# Replacements in an antibody Fv against an AsnC/Lrp domain protein

The target is an AsnC/Lrp ligand binding domain-containing transcription regulator from unclassified Theionarchaea, or possibly one domain of it: MNYYFMLYAYILLTVRIGMLKQVLDQVKSMEEVVTAEAITGPYDMIVYVAVDGLTQLTDTLLHKIGKVDGITETLTLVAVEL

The starting binder is an antibody Fv with VH and VL chains: VH: QVQLQESGPGLVKPSETLSLTCTVSGFIMRALPYHWVRQAPGKGLEWLGVITHKGKTYYNTPFTSRLTISVDTSKNQFSLKLSSVTAADTAVYYCARDEFNAIDHWGQGTLVTVSS VL: EIVLTQSPDFQSVTPKEKVTITCRASQSVDYRLHWYQQKPDQSPKLLIKHASTLQSGIPSRFSGSGSGTDFTLTINSLEAEDAATYYCQQTEEVPLTFGQGTKLEIK

Modelled complex:
Amino acid sequence: MNYYFMLYAYILLTVRIGMLKQVLDQVKSMEEVVTAEAITGPYDMIVYVAVDGLTQLTDTLLHKIGKVDGITETLTLVAVEL
Amino acid sequence: QVQLQESGPGLVKPSETLSLTCTVSGFIMRALPYHWVRQAPGKGLEWLGVITHKGKTYYNTPFTSRLTISVDTSKNQFSLKLSSVTAADTAVYYCARDEFNAIDHWGQGTLVTVSS
Amino acid sequence: EIVLTQSPDFQSVTPKEKVTITCRASQSVDYRLHWYQQKPDQSPKLLIKHASTLQSGIPSRFSGSGSGTDFTLTINSLEAEDAATYYCQQTEEVPLTFGQGTKLEIK
């Protein structure tokens, strides 16, 4: 079985007023994060991640993203290969 | 715009270790996997190995005992060491970035010649 | 190990004509088959990923098709700058492998 395959996802975040820069810097430091950008619209930030599977995605969500002070909501969108 | 640049000695003596570094610019190395690929003069492409964001490596079968790929995220670099080289290891060596499970960016390549 | 066999090894082609290059895998690679172009003395460049997805910046005259074991790269109207060696690559399983290459020249 080949375990090289990477799973890609986008995580949309809302962030408490005044904390966008601190959250962005913290999220950008995570090893699973390919890029992160502040955005406009219903969410404040989009985070692009690459992980080795759903277990690591869940761990990233619960134990890294979920530990960042100032994040109020998350929405995770798993990328599909086409 | 992501750029990859290979560096290291262009001449290596037989039985010694070939050592190359790939410097990534325009992008901070984190989550994505990075590859080494080589091409002997006049020949096709040969995959050597890949390093994942967790530091796990996968090597092509003939190289499992001789090849080490490592990463230094503080320098935005990853490296290749190939021990016990022979003339058969003479090739252009490419570093490359993987995104969406395809190699989307290649370095310019560096020729390494194994000769006395 | 998955062996990729390309056909033809070499082809001399008149400009404006359609070119077809095939890649056959020794076992299924699903859609995890990619095509690269390498011009003389240059690095490879990604053309098609995942069998049929055109990479950004690649001219629309290039297309890819197939799944499983049989794949095709098509150049609909050959241009002079398309003279190069073309490689397929599978990423279904380690070790990752390339086809032996197909060299295209202009008549």
């Amino acid at each position: 079985m080949n375990y090289y395959f990477m799973l890609y996802a986008y995580i949309l975040l809302t962030v408490r007023i005044g904390m966008l820069k601190q959250v962005l810097d913290q999220v950008k430091s995570m090893e699973e994060v390919v890029t992160a950008e502040a955005i406009t619209g219903p969410y404040d930030m989009i985070v692009y991640v690459a992980v080795d599977g759903l277990t690591q995605l869940t761990d990233t969500l619960l134990h890294k993203i979920g530990k960042v002070d100032g994040i109020t909501e998350t929405l995770t969108l798993v990328a599909v290969e086409l | 715009q992501v750029q990859l640049q290979e560096s290291g000695p262009g001449l290596v003596k037989p039985s010694e270790t070939l050592s190359l570094t790939c410097t990534v610019s325009g992008f901070i190395m984190r989550a994505l996997p990075y590859h080494w690929v080589r091409q002997a003069p006049g020949k096709g492409l040969e995959w050597l190995g890949v390093i994942t964001h967790k530091g796990k490596t996968y090597y092509n079968t003939p190289f499992t005992s001789r090849l080490t790929i490592s990463v230094d995220t503080s320098k935005n670099q990853f490296s290749l060491k190939l021990s016990s080289v022979t003339a058969a290891d003479t090739a252009v060596y490419y570093c490359a970035r993987d995104e969406f499970n395809a190699i989307d960016h290649w370095g310019q390549g560096t020729l390494v010649t194994v000769s006395s | 190990e998955i062996v990729l066999t390309q056909s033809p090894d070499f082809q001399s082609v008149t400009p404006k004509e359609k070119v077809t290059i095939t890649c056959r895998a020794s076992q299924s690679v699903d859609y995890r088959l990619h095509w690269y172009q390498q011009k003389p003395d240059q690095s490879p460049k990604l053309l098609i990923k995942h069998a049929s997805t055109l990479q950004s910046g690649i001219p629309s005259r290039f297309s890819g098709s197939g799944s499983g074991t049989d794949f095709t790269l098509t150049i609909n109207s050959l241009e002079a700058e398309d003279a190069a060696t073309y490689y397929c690559q599978q990423t279904e399983e380690v070790p990752l492998t390339f086809g032996q290459g197909t060299k295209l020249e202009i008549k």

In the starting complex, the Fv covers the target's N-terminal loop from N2 to M6, strand residues such as Y8, V34 and Y48, the loop holding E31 and E32, and the C-terminal E81 and L82. Binder residues carry a VH or VL label, and numbering is sequential along each chain instead of following an antibody scheme.

All structures and binding outcomes here are computed, and none is measured. Each design is compared with the parent sequence, meaning the best variant up to that point.

## 1. VL E92L

Q: Is the interaction with the target likely to be reinforced by VL E92L?

A: Yes, likely reinforced. The glutamate in CDR-L3 has no stable contact with the target. Leucine lies against target Y3, and its backbone hydrogen-bonds to that of target Y4. VL R32 also gains a bond to that backbone and VH H53 meets target E31, while VH H35 and VH Y58 lose packing in the target's N-terminal loop. A nonpolar side chain probably suits the neighboring tyrosine ring better than a charged one. The replacement is carried forward.

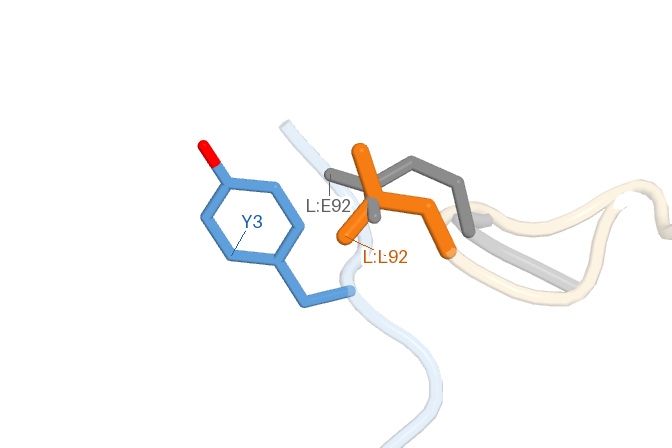
VL E92L beside target Y3, with the old side chain in gray, the new one in orange and the target in blue. In every panel, a dashed line is a polar contact in that particular model; the discussion ignores those that don't recur across predictions.

## 2. VL T91L

Q: Should I worry that VL T91L might wreck binding?

A: No, it is predicted to enhance it. Threonine at this CDR-L3 position only grazes target Y4, whereas leucine settles against it. VH Y58 regains its contact with the same tyrosine, and VH N101 adds packing against target E81. The longer side chain plausibly helps enclose target Y4. The replacement joins the parent sequence.

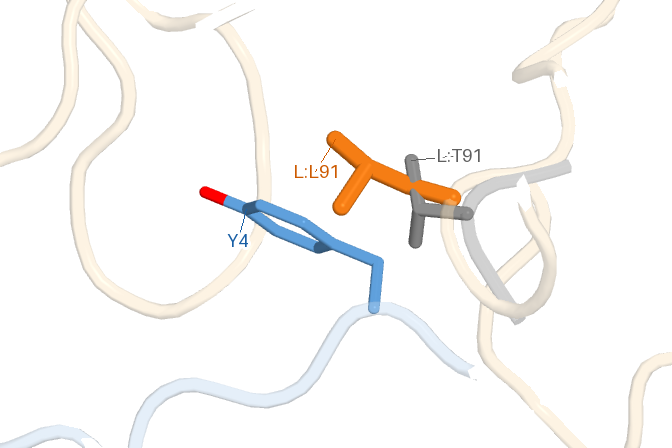
VL T91L next to target Y4.

## 3. VH Y58F

Q: With VH Y58F, is binding to the target tightened or loosened?

A: Seemingly neither, according to the prediction. Both rings rest against target Y4 from CDR-H2. Phenylalanine lacks only the hydroxyl, which therefore appears to add little in this background. The parent sequence keeps tyrosine.

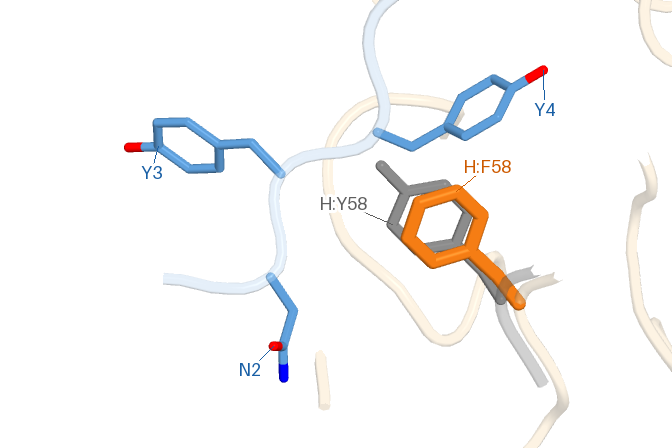
VH Y58F with target N2, Y3 and Y4.

## 4. VL E93F

Q: Is binding impaired by VL E93F?

A: Not at all; it is predicted to be enhanced. This CDR-L3 glutamate already touches target Y3. Phenylalanine keeps that contact and also reaches target M1, while VH E99 loses its packing against target Y48. An aromatic ring is probably a better partner than a carboxylate for these largely nonpolar side chains. The replacement is kept.

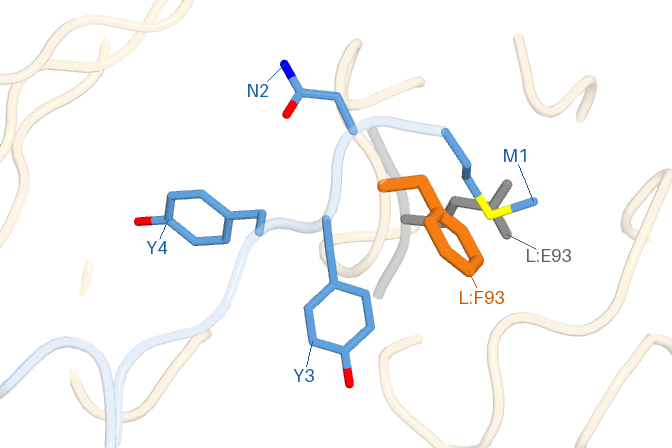
VL E93F alongside target M1, N2, Y3 and Y4.

## 5. VL R32K

Q: Weaker or stronger: the binder with VL R32K?

A: Neither, as modelled. The CDR-L1 arginine forms a salt bridge with target E81 and a hydrogen bond to the backbone of target Y4. Lysine loses that hydrogen bond, but keeps the salt bridge and lies against target E81. This suggests that the shared positive charge matters more than arginine's particular shape. The parent sequence is unchanged.

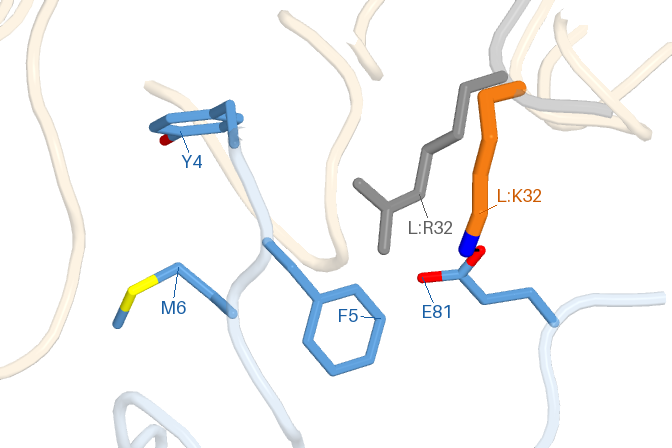
VL R32K among target Y4, F5, M6 and E81.

## 6. VH A31M

Q: Is binding better after VH A31M, or not?

A: It is not, and the prediction is far worse. This CDR-H1 alanine nestles against target E32, V33 and V34, with a hydrogen bond between its backbone and that of target E31. Methionine touches target E31, E32 and V34, but loses the backbone bond and the contact with target V33. VH K54 also takes over from VH H53 against target E31. The likely explanation is that a larger side chain disturbs a close fit between the two loops. Alanine stays.

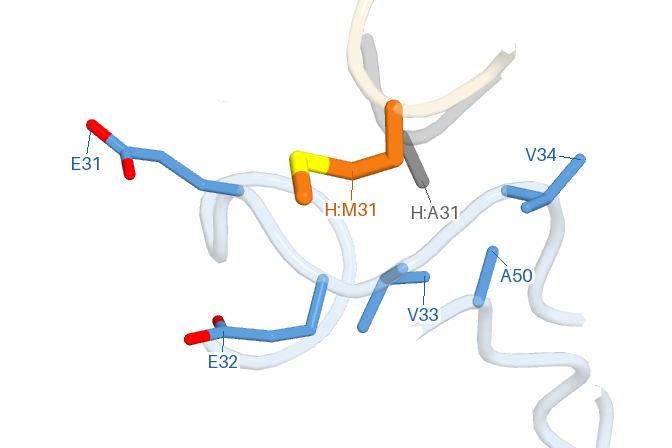
VH A31M with target E31, E32, V33, V34 and A50.

## 7. VH P33G and VH E99R

Q: Is the interaction likely to be reinforced by VH P33G together with VH E99R?

A: No, it is predicted to be severely undermined. In the parent sequence, VH P33 in CDR-H1 rests on target M6, and VH E99 in CDR-H3 hydrogen-bonds to target Y48. The variant cannot be placed reliably on the target, so its contacts are unknown. Glycine could make CDR-H1 floppier, and arginine reverses a charge while adding bulk, but the loss cannot be assigned to either alone. Neither is kept.

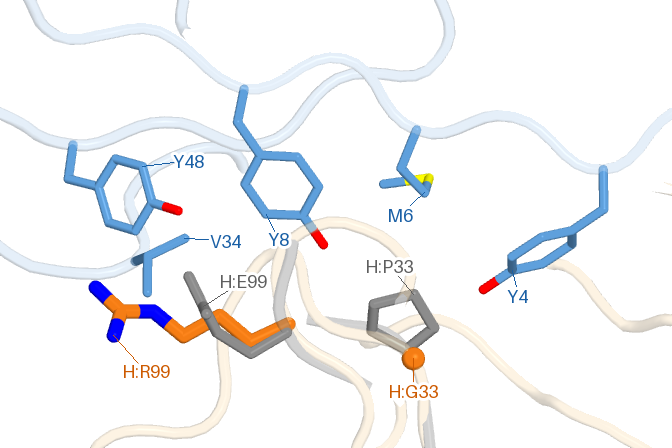
VH P33G and VH E99R, laid onto the parent sequence's pose, near target Y4, M6, Y8, V34 and Y48.

## 8. VH E99L and VL L92A

Q: I'm worried that VH E99L with VL L92A might wreck binding. Should I be?

A: Yes, binding is predicted to worsen. Leucine in CDR-H3 cannot make the glutamate's hydrogen bond to target Y48, and only brushes target Y8 and Y48. Alanine in CDR-L3 retains the backbone bond with target Y4 but no longer reaches target Y3. VL V94 also loses its packing against target N2. Each replacement removes a side-chain contact, so either or both may be responsible. The parent sequence stands.

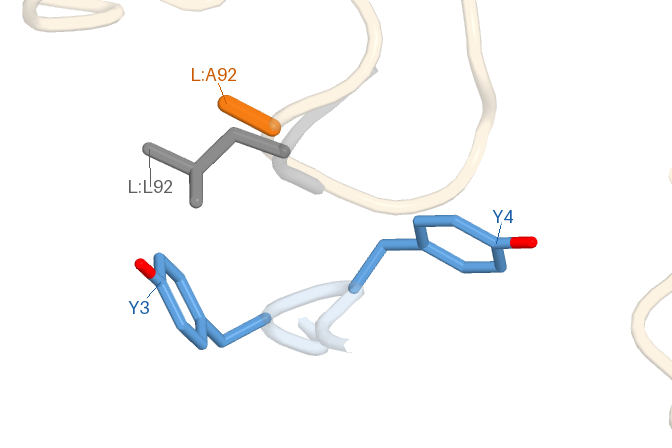
VL L92A beside target Y3 and Y4.

## 9. VH A31Y and VH P33I

Q: With VH A31Y and VH P33I, is binding tightened or loosened?

A: Greatly loosened, by the look of the prediction. In the parent sequence, the alanine fits against the target stretch from E31 to V34, and the proline touches target M6. No dependable bound arrangement emerges for the variant. Crowding by tyrosine would agree with the VH A31M result, but losing proline could also reshape CDR-H1, and this design does not separate the two. Both replacements are dropped.

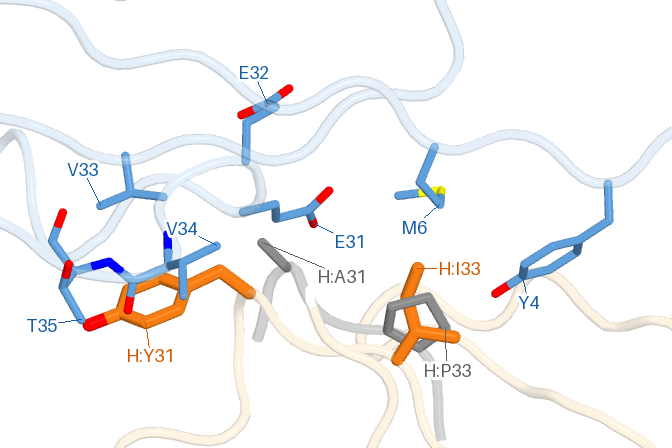
VH A31Y and VH P33I, laid onto the parent sequence's pose, with target Y4, M6 and E31 through T35.

## 10. VH R30K

Q: Is binding impaired by VH R30K?

A: No, it is expected to be preserved. The CDR-H1 arginine hydrogen-bonds to the backbone of target K28 and lies along target E31. Lysine does both and adds a bond to the backbone of target M30, with no evident benefit. Either long, basic side chain seems able to serve here. The parent sequence retains arginine.

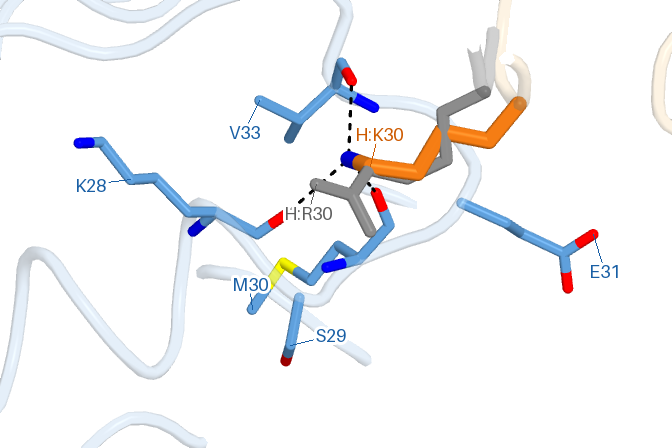
VH R30K near target K28, S29, M30, E31 and V33.

## 11. VH F27Y

Q: Weaker or stronger: the binder with VH F27Y?

A: Neither, by prediction. Phenylalanine and tyrosine both lean on target V34 from CDR-H1. The ring presumably supplies this nonpolar contact, and the added hydroxyl finds no partner on the target. The replacement is not carried forward.

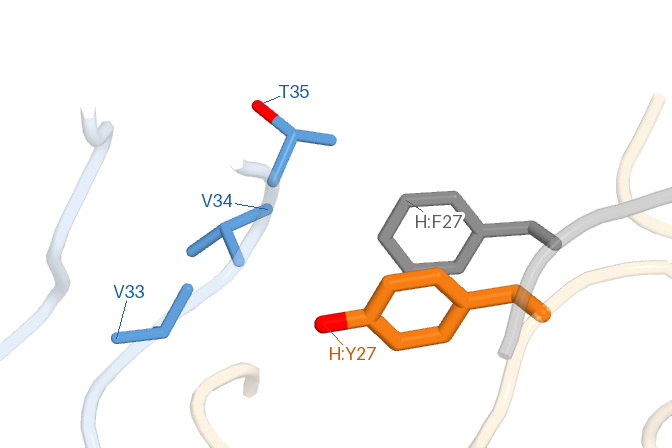
VH F27Y next to target V33, V34 and T35.

## 12. VL Y31S and VL L91N

Q: Is binding better after VL Y31S and VL L91N, or not?

A: Better, yes, as computed. Neither tyrosine nor serine at VL 31, in CDR-L1, holds a lasting contact with the target. At VL 91 in CDR-L3, asparagine sits against target Y4, as leucine does. The only added contact is on the other chain, where VH R30 bonds to the backbone of target V33.

The local contacts do not explain the gain, and neither replacement can take sole credit. Leucine and asparagine have similar shapes, so reach may matter more than hydrophobicity at VL 91. Both replacements enter the parent sequence.

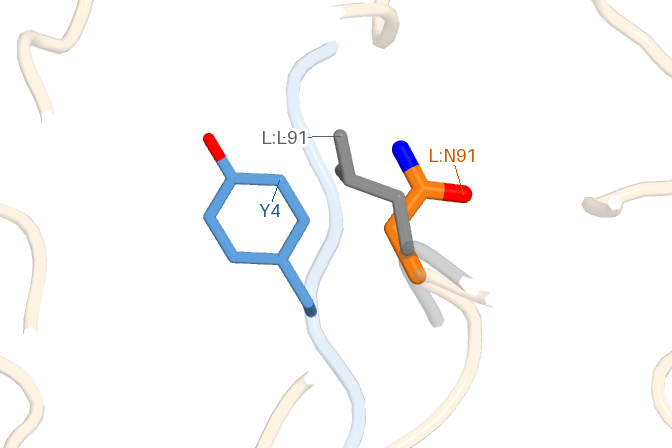
VL L91N beside target Y4.

## 13. VH T52V

Q: Is the interaction with the target likely to be reinforced by VH T52V?

A: No, it is predicted to be undermined. Threonine and valine in CDR-H2 both make only glancing contact with target M6, so the differences lie elsewhere. VH A31 loses its backbone bond with target E31, VH R30 loses its packing there, and VH F100 leaves target A79. VH K54 also comes close to the like-charged target K64.

A hydrogen bond from VH H35 to target Y4 and packing of VH E99 against target Y48 appear, but evidently do not compensate. Since valine swaps a hydroxyl for a methyl, that hydroxyl may help position the VH loops. Threonine stays.

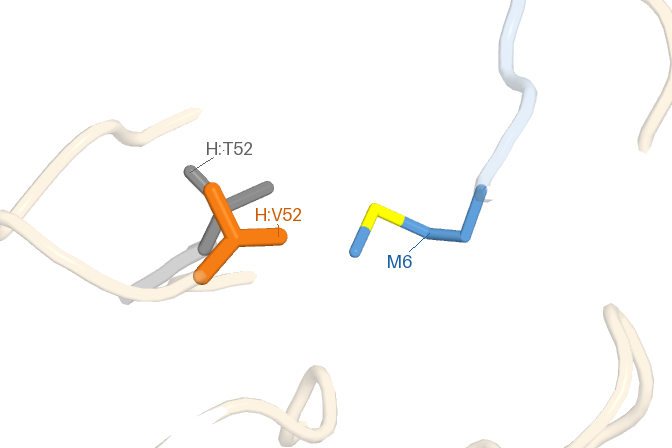
VH T52V with target M6.

## 14. VL S52F

Q: Should I be worried that VL S52F might wreck binding?

A: No, it seems to leave predicted binding alone. The CDR-L2 serine hardly reaches target L82, while phenylalanine makes fuller contact. That leucine ends the target chain and may be too mobile or exposed for extra packing to help. The parent sequence keeps serine.

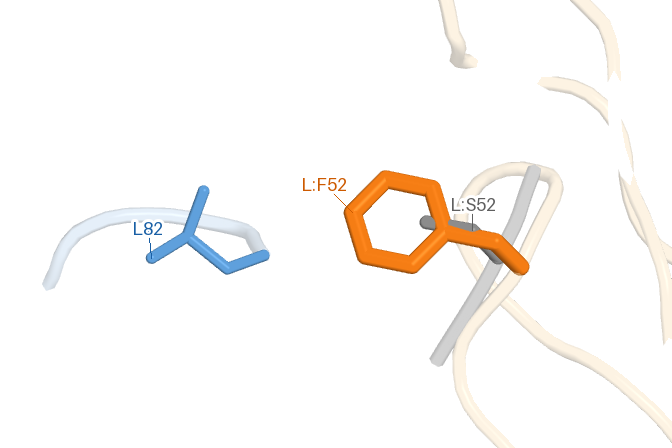
VL S52F next to target L82.

## 15. VH A31N

Q: With VH A31N, is binding to the target tightened or loosened?

A: Loosened, by the look of the model. Asparagine preserves the CDR-H1 alanine's backbone bond with target E31 and its contact with target E32. It adds packing against target E31 and a hydrogen bond to the backbone of target A50. Elsewhere, VH H35 engages target Y4 and VH E99 presses against target Y48.

These added contacts do not explain the decline. Together with the methionine and tyrosine designs, it suggests that the position suits a small side chain, and burying a polar amide may carry its own cost. Alanine is retained.

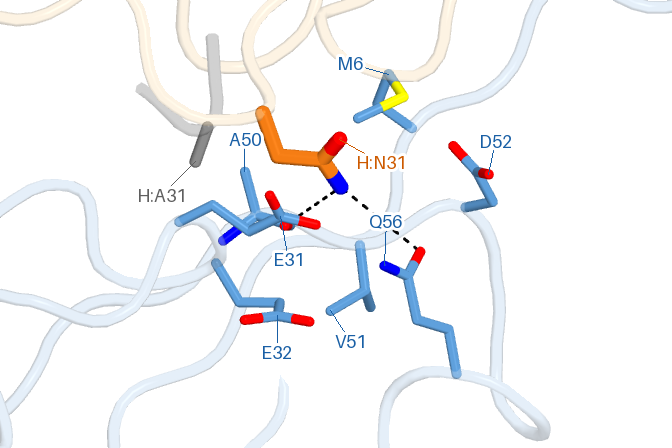
VH A31N among target M6, E31, E32, A50, V51, D52 and Q56.

## The best design

Design 12 ranks highest. Relative to the start it carries VL Y31S, T91N, E92L and E93F, with VH unchanged. Its predicted binding is far better than that of the starting Fv, and its interface is modelled with confidence.

Its sequence is: VH: QVQLQESGPGLVKPSETLSLTCTVSGFIMRALPYHWVRQAPGKGLEWLGVITHKGKTYYNTPFTSRLTISVDTSKNQFSLKLSSVTAADTAVYYCARDEFNAIDHWGQGTLVTVSS VL: EIVLTQSPDFQSVTPKEKVTITCRASQSVDSRLHWYQQKPDQSPKLLIKHASTLQSGIPSRFSGSGSGTDFTLTINSLEAEDAATYYCQQNLFVPLTFGQGTKLEIK

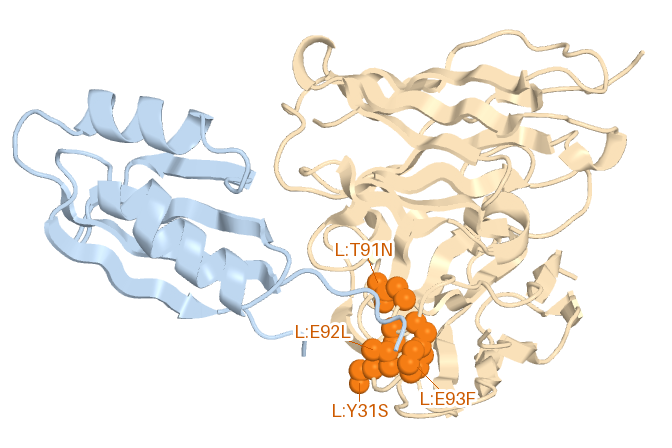
The whole final complex, with the target in pale blue, the binder in pale orange and the side chains that differ from the start as orange spheres.

## What this target wants from a binder

Along the target's N-terminal loop, the predictions favor nonpolar or aromatic side chains over glutamate beside target Y3, as with VL L92 and VL F93. Target Y4 is surrounded by VH V50, VH D98, VL N91, VL V94 and VL L96, while VL L92 and VL V94 bond to the loop backbone to backbone. VL 91 seems to need enough reach to meet target Y4, and it can be polar.

Near target E31 to V34, the predictions favor a small alanine at VH 31, and accept either tested aromatic ring at VH 27 and either arginine or lysine at VH 30. The same two basic residues work at VL 32, opposite target E81. The best design also keeps VH P33 against target M6 and VH E99 bonded to target Y48, although both are replaced only in paired designs. VH F100 and VH N101 engage target Y8, M6 and E81, but their importance is untested.

The predictions argue against enlarging VH 31, replacing VH T52 with valine, or making the paired replacements that remove VH P33 or VH E99. They give no reward for extra packing against target L82, and they favor a close fit over simply adding contacts.